Client: What is the target?

Consultant: It is an XRE family transcriptional regulator from Burkholderiales, or possibly one domain of it. The site is a mostly helical surface with connecting loops, where a nonpolar patch lies among acidic side chains.

Client: Here is the target sequence: MQSSRLNPPAQKDLRRAFAEAIVERRNELAVSQEMLAEACDLSVSYVSLLERGQRNLTVYSAAKLAAALGMQTSQLVLLAEAKLKNLKRQ

The starting binder is an antibody Fv: VH: QVQLQQPGTDLVKPGASVKLSCKASGYTSNIVFLHWVKQRPGQGLEWIGNILIRNGKTNQNEKFKNKATLTVDKSSSTAYMHLSSLTSEDSAVYYCAIEYRGEYYWGQGTTLTVSS VL: DIVMTQSQKFMSTSVGDRVSVTCKASQNIGTYLAWYQQKPGQSPKALIYSASNRFSGVPDRFTGSGSGTDFTLTISDVQSEDLTEYFCEQGYARPLTFGGGTKLEIK

Co-folded model of the target and the binder:
Amino acid sequence: MQSSRLNPPAQKDLRRAFAEAIVERRNELAVSQEMLAEACDLSVSYVSLLERGQRNLTVYSAAKLAAALGMQTSQLVLLAEAKLKNLKRQ
Amino acid sequence: QVQLQQPGTDLVKPGASVKLSCKASGYTSNIVFLHWVKQRPGQGLEWIGNILIRNGKTNQNEKFKNKATLTVDKSSSTAYMHLSSLTSEDSAVYYCAIEYRGEYYWGQGTTLTVSS
Amino acid sequence: DIVMTQSQKFMSTSVGDRVSVTCKASQNIGTYLAWYQQKPGQSPKALIYSASNRFSGVPDRFTGSGSGTDFTLTISDVQSEDLTEYFCEQGYARPLTFGGGTKLEIK
């Protein structure tokens, strides 16, 4: 009874992948969580939760973060998918 | 389409100050952070700091805290770096740079010469 | 500050060869490393981010590798326009810091 159904990543792993992508990109810009939050009209606490992997990223928040991080939303997702790939190797 | 315009050269005397400019053209409303980088021959590149265009808040390399002051005039889409108490060590090329849509855009740089 | 060391200032190579430029960080920076190319009289051009990912429009002959403290930019099938200077940069911690550069020369 094997199906063609895809196996989506675990919620924890996806949260961690986006957290790592956001942290990496923010560090490359040399900005604080406060400055990033200000740049994209998100609360500092929300950015902090995202970076700790304790909140799912909505599509709208992803678009805001990507723009503030100097990238397209698709590029942020691709970076996160690269992080997810490394997590699965471990 | 985004371009960063910097004056090509500036010649100043020791002890003076100078205000270097970086004018953005193109989709300037989408520029969020702007960086300044110093390059001396033989010393490579040094990150000076960045500025949040929206409100002028800065992060600066501690090495440049008392040397450089970063500001922005949003209405003219121009970022400024004020360098004070100039010495021969300040002679360098100064670049501005931004990240936009996953690409890095650099100005052509301003060559500052502090004559002795 | 995190010190980025490019131990060779100059490297000799020939068109068509394979050459590797190295960069060492003074502490573990994970994969938070970028590579830049700079031609004489021009501003830097970004080649690689996150240690191994090419920026848009960067030829496939440029490959980044490494993690932790040791990083390599490899240029396969070197072209004449590649005979210029390369810098690494860490994006792990403020202040952002750069390697001293490696200049590739003919011969």

How do the two meet?

Consultant: Every structure and outcome here is a computed prediction, with no binding measurements behind it. HC and LC mark the antibody's heavy and light chains, each numbered sequentially rather than by an antibody scheme.

HC Phe33 rests on the target's Leu29, Val31, Met35 and Ala39. CDR-H2 faces the target's Glu34, Glu38 and Asp41, CDR-H3 meets the backbone of its Gly70, and the light chain covers its Glu24, Asn27, Glu28 and Ala30. Each variant is compared with the baseline, the best design so far.

Client: What does HC Tyr100Ser do?

Consultant: It is computed to be strongly unfavorable, so the starting design remains the baseline. This CDR-H3 tyrosine only grazes target Gly70, yet with serine the antibody cannot be placed reliably. So slight a contact does not explain the loss, though the ring may support the loop's shape.

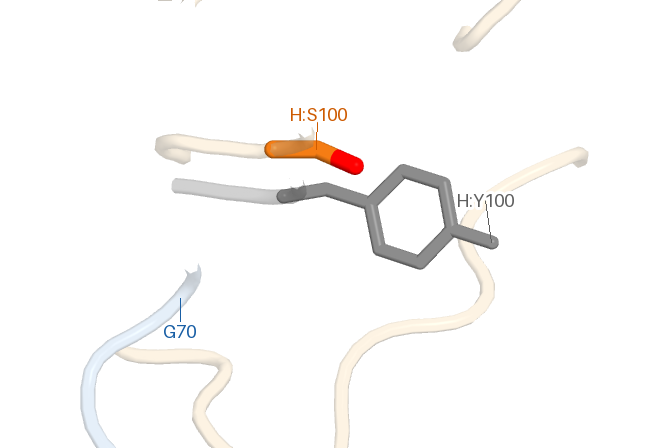
HC Tyr100Ser is overlaid on the baseline pose near target Gly70, with the old side chain gray, the new one orange and the target blue. These views use one predicted model apiece and draw its polar contacts as dashes; a bond that most other predictions lack is treated as absent in the text.

Client: What about HC Asn59Pro/Gly102Tyr?

Consultant: The calculation strongly disfavors the pair, and it is dropped. In CDR-H2, HC Asn59 hydrogen-bonds to the target's Ala30 backbone and lies against its Met35. In CDR-H3, the backbone of HC Gly102 bonds to target Gly70 and Gln75. The variant has no dependable binding geometry. Proline lacks the side-chain amide and tyrosine may crowd the loop, so either could be responsible.

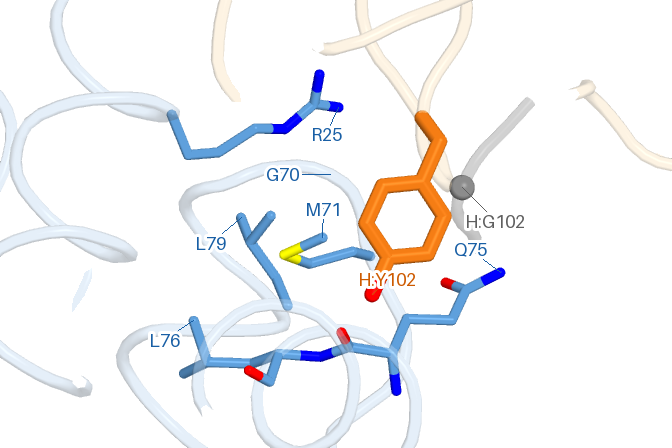
HC Gly102Tyr is overlaid on the baseline pose near target Arg25, Gly70, Met71 and Gln75.

Client: And LC Tyr32Arg?

Consultant: That is computed to be favorable and joins the baseline. The CDR-L1 tyrosine lies against target Glu24 and Asn27, while arginine keeps only the Glu24 contact. A positive charge plausibly suits this acidic helix, although no salt bridge appears in this variant. Elsewhere, HC Val32 reaches target Ala39, while HC Phe33, Arg101 and Gly102 lose target Leu29, Gln72 and Gln75, respectively. The contacts alone do not account for the gain.

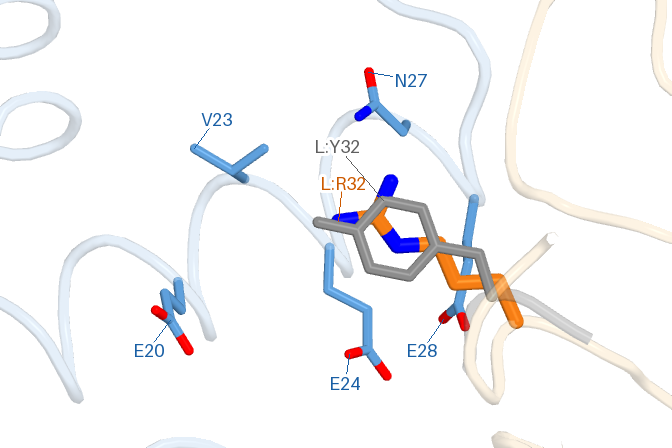
LC Tyr32Arg is shown with target Glu20, Glu24, Asn27 and Glu28.

Client: How does HC Arg101Gln fare?

Consultant: It is computed to be about neutral, and arginine stays. Both residues bond to target Gly70 backbone to backbone, which probably explains why this CDR-H3 side chain can be exchanged. HC Glu99 gains contact with target Leu29, while HC Val32 leaves target Ala39 and HC Lys57 loses its salt bridge to target Glu34.

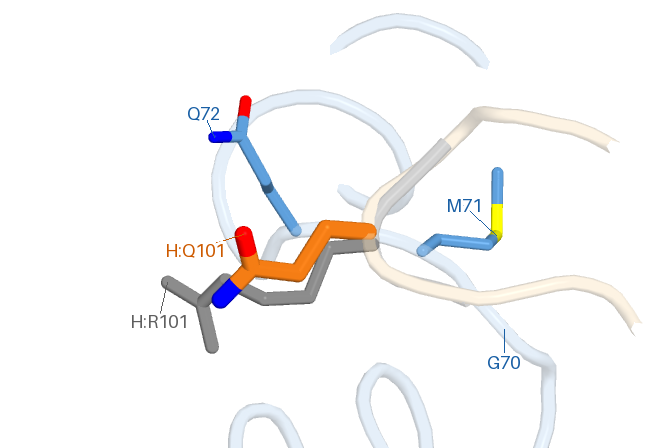
HC Arg101Gln is shown with target Gly70, Met71 and Gln72.

Client: What happens with HC Phe33His?

Consultant: It is heavily disfavored by the calculation, so phenylalanine stays. In the baseline, this CDR-H1 ring covers target Val31, Met35 and Ala39. With histidine, no trustworthy complex emerges. A smaller, more polar ring is probably a poor match for that nonpolar patch.

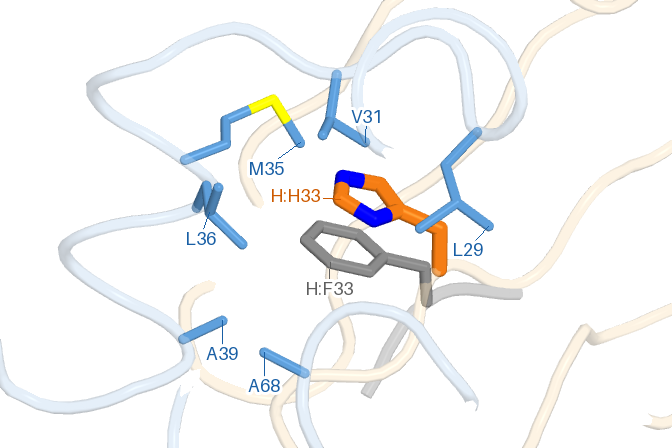
HC Phe33His is overlaid on the baseline pose near target Leu29, Val31, Met35 and Ala39.

Client: What about HC Arg54Lys/Glu99Val?

Consultant: The calculation strongly favors this variant, and both mutations enter the baseline. In CDR-H2, lysine keeps arginine's hydrogen bond to the target's Glu38 backbone and its salt bridge to target Asp41. In CDR-H3, valine gives up glutamate's salt bridge to target Arg25, stays against target Gly70 and adds contact with target Leu29. HC Leu52 and Arg101 also pick up target Glu38 and Gln72, respectively, while HC Val32 leaves target Ala39.

Burying a carboxylate costs it its water, so a compact nonpolar residue may suit this spot better even without the salt bridge. That is an inference, since neither mutation is tested alone.

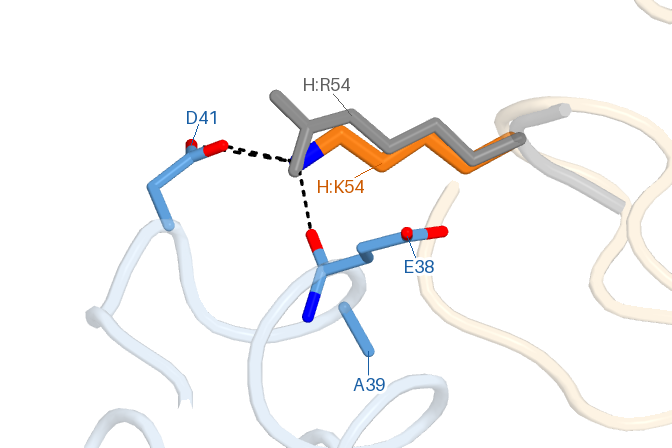
HC Arg54Lys is shown with target Glu38, Ala39 and Asp41.

Client: And HC Phe33Tyr/Val99Met?

Consultant: This pair is computed to be unfavorable, and the baseline holds. Tyrosine keeps the phenylalanine's contacts, adds target Leu29 and hydrogen-bonds to the target's Ala68 backbone. Methionine keeps the valine's contacts and reaches target Arg25. Nearby, HC Ile31 and Lys54 gain contacts, but HC Leu52 loses target Glu38 and HC Lys57 loses target Met35. Added contacts need not mean a better fit, and either larger side chain may strain the packing.

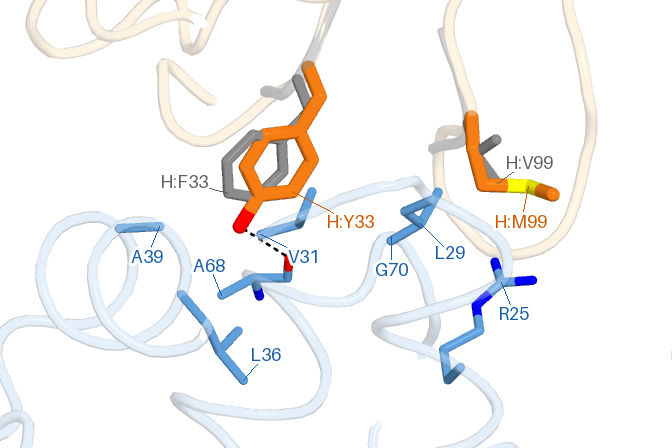
HC Phe33Tyr/Val99Met is shown with target Arg25, Leu29, Val31, Ala39, Ala68 and Gly70.

Client: What comes of LC Ser50Arg/Gly91Tyr?

Consultant: The calculation is essentially indifferent, so neither is kept. In CDR-L2, serine's hydrogen bond to target Glu24 gives way to arginine lying against target Glu24 and Leu79. In CDR-L3, glycine's backbone bond to target Glu28 gives way to tyrosine resting on that residue. The HC Arg101 backbone also gains a bond to target Gln75. The gains and losses may simply cancel.

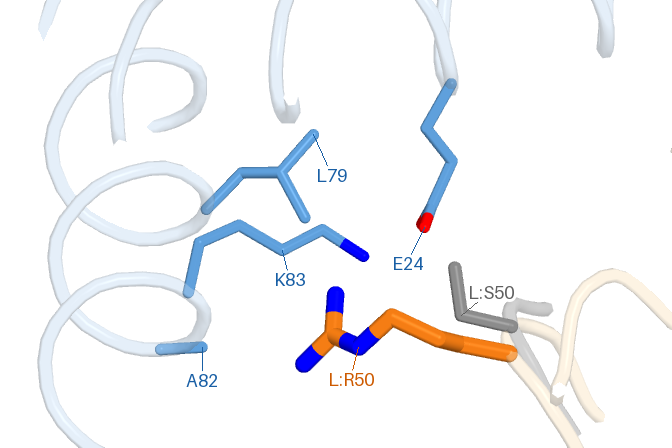
LC Ser50Arg is shown with target Glu24, Leu79, Ala82 and Lys83.

Client: How about HC Leu52Tyr/Gly102His?

Consultant: It is computed to be unfavorable by a wide margin and is set aside. The CDR-H2 leucine touches target Glu38 and Ala39, whereas tyrosine touches only the alanine, and neighboring HC Lys54 loses both its hydrogen bond and its salt bridge. Histidine preserves the backbone bond to target Gly70 and adds contact with target Met71 and Gln75. LC Ser50 gains a bond to target Glu28, and HC Arg101 leaves target Gln72. The tyrosine may push CDR-H2 off the acidic edge, but the histidine could also contribute.

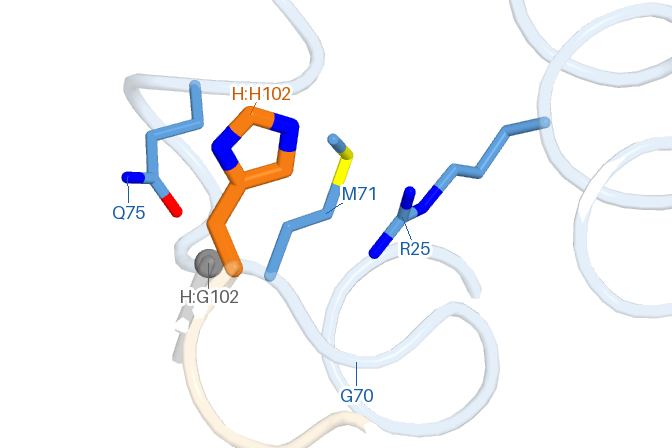
HC Gly102His is shown with target Arg25, Gly70, Met71 and Gln75.

Client: What does HC Asn50Trp/Gly102Thr give?

Consultant: The calculation sharply disfavors it, leaving the baseline unchanged. HC Asn50, in CDR-H2, hydrogen-bonds to the target backbone at Leu29 and Ala30, and HC Gly102 does so at Gly70. The variant finds no reliable placement. Tryptophan is probably too bulky to take over the asparagine's role, and branched threonine may restrict CDR-H3, but their effects cannot be separated.

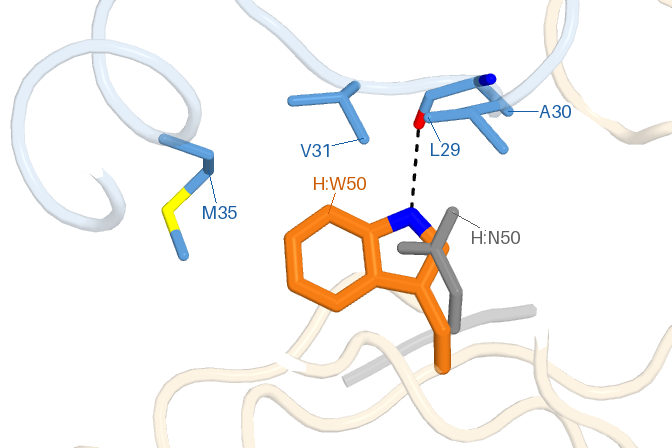
HC Asn50Trp is shown with target Leu29, Ala30, Val31 and Met35.

Client: And HC Thr58Asp/LC Tyr92Arg?

Consultant: The computed effect is negligible, and neither is adopted. Before and after, the CDR-H2 position only brushes target Met35, and the CDR-L3 position only brushes target Asn27. HC Ile31 gains contact with target Ala67. Both mutated positions seem peripheral enough to accept a charge.

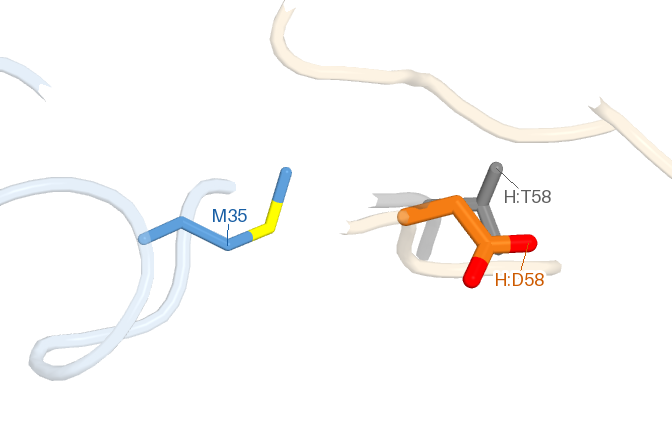
HC Thr58Asp is shown with target Met35.

Client: What about HC Glu103Tyr/LC Arg94Thr?

Consultant: This variant is favored by the calculation and becomes the baseline. The CDR-H3 glutamate has no consistent target contact, and tyrosine only skims target Gly70. In CDR-L3, threonine sits against target Ala30 just as arginine does.

The clearer changes lie elsewhere. LC Thr31 gains hydrogen bonds to target Glu24 and Lys83, and LC Arg32 gains a backbone hydrogen bond with target Glu24, while HC Leu52 and Arg101 lose target Glu38 and Gln72, respectively. The light chain may settle better against the target, though neither mutation can take the credit alone.

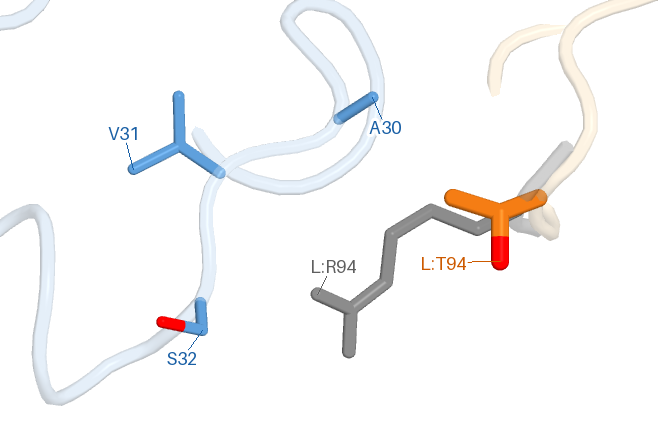
LC Arg94Thr is shown with target Ala30, Val31 and Ser32.

Client: How does HC Leu52Asn/LC Leu96Phe do?

Consultant: It is computed to be highly unfavorable, so both leucines stay. HC Leu52 now lies on target Met35 and Ala39, and LC Leu96, in CDR-L3, lies on target Ala30. The variant yields no credible arrangement. Asparagine may be too polar for the first spot, phenylalanine too large for the second, or both.

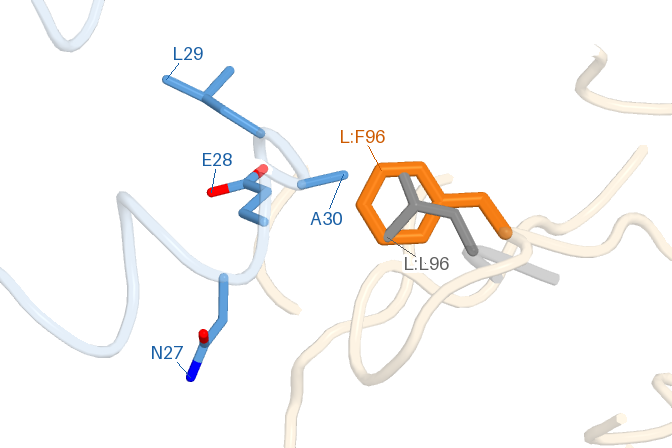
LC Leu96Phe is shown with target Asn27, Glu28, Leu29 and Ala30.

Client: And HC Leu52Ile/LC Arg32Ser?

Consultant: The calculation strongly disfavors the pair, and it is not kept. Isoleucine holds target Met35 but loses target Ala39. Serine keeps the backbone bond with target Glu24 and adds a side-chain hydrogen bond, but gives up arginine's packing against target Glu24 and Glu28. HC Val32 also leaves target Ala68. The cost may come from the altered branching, the loss of a long positive side chain, or both.

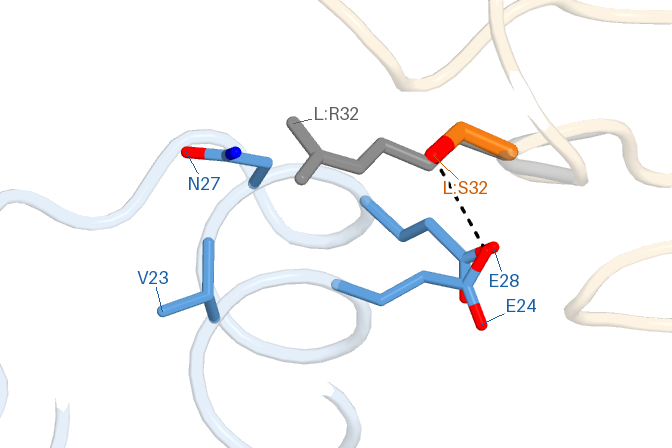
LC Arg32Ser is shown with target Val23, Glu24, Asn27 and Glu28.

Client: What does LC Tyr92Gln do?

Consultant: It comes out about even in the calculation, and tyrosine stays. Either residue makes only glancing contact with target Asn27, which fits the earlier tolerance of arginine here. LC Arg32 exchanges its backbone bond with target Glu24 for a salt bridge.

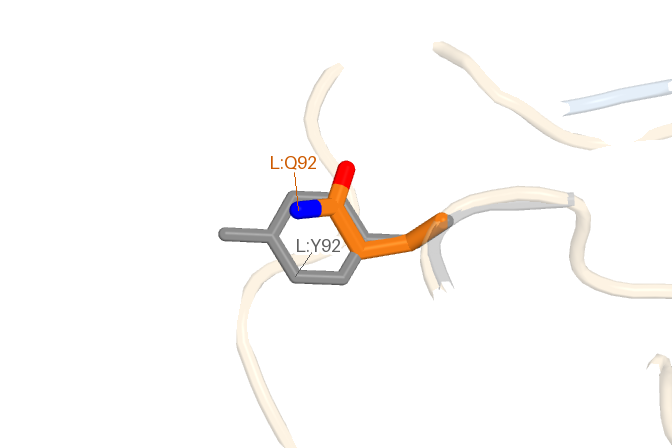
LC Tyr92Gln is shown with no target residue near enough to draw.

Client: Which design is best overall?

Consultant: It carries HC Arg54Lys/Glu99Val/Glu103Tyr and LC Tyr32Arg/Arg94Thr. The calculation strongly favors it over the start, and its interface is predicted with confidence.

Its sequence is: VH: QVQLQQPGTDLVKPGASVKLSCKASGYTSNIVFLHWVKQRPGQGLEWIGNILIKNGKTNQNEKFKNKATLTVDKSSSTAYMHLSSLTSEDSAVYYCAIVYRGYYYWGQGTTLTVSS VL: DIVMTQSQKFMSTSVGDRVSVTCKASQNIGTRLAWYQQKPGQSPKALIYSASNRFSGVPDRFTGSGSGTDFTLTISDVQSEDLTEYFCEQGYATPLTFGGGTKLEIK

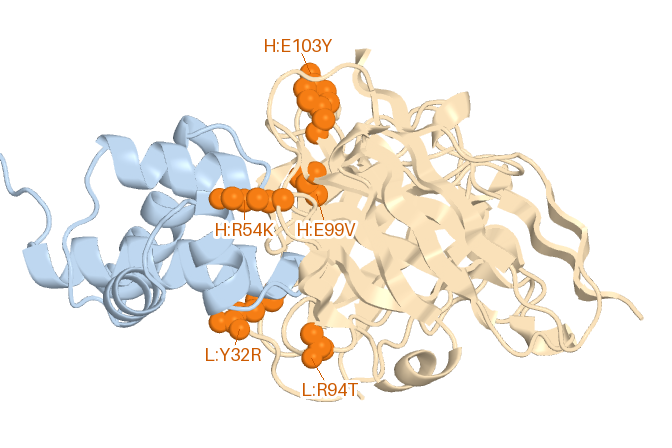
The whole final complex is shown with the target pale blue, the binder pale orange and the mutated side chains as orange spheres.

Client: So what does this target want from a binder?

Consultant: The predictions favor a closely fitted nonpolar center: HC Phe33 and Leu52 over the target's Val31, Met35 and Ala39 patch, HC Val99 at its Leu29, and LC Leu96 at its Ala30. Around that, they favor small amides at HC Asn50 and Asn59 to bond with the target backbone, and a CDR-H3 backbone that meets target Gly70. Positive side chains appear to suit the acidic edges, with HC Lys54 at target Asp41, HC Lys57 at target Glu34, and LC Arg32 beside target Glu24 and Glu28.

HC Arg101 and LC Tyr92 tolerate the replacements tried. The predictions argue most directly against histidine in place of HC Phe33 and serine in place of HC Tyr100. They also suggest avoiding extra bulk in the center and keeping HC Leu52 and Gly102, although that evidence comes only from paired mutations.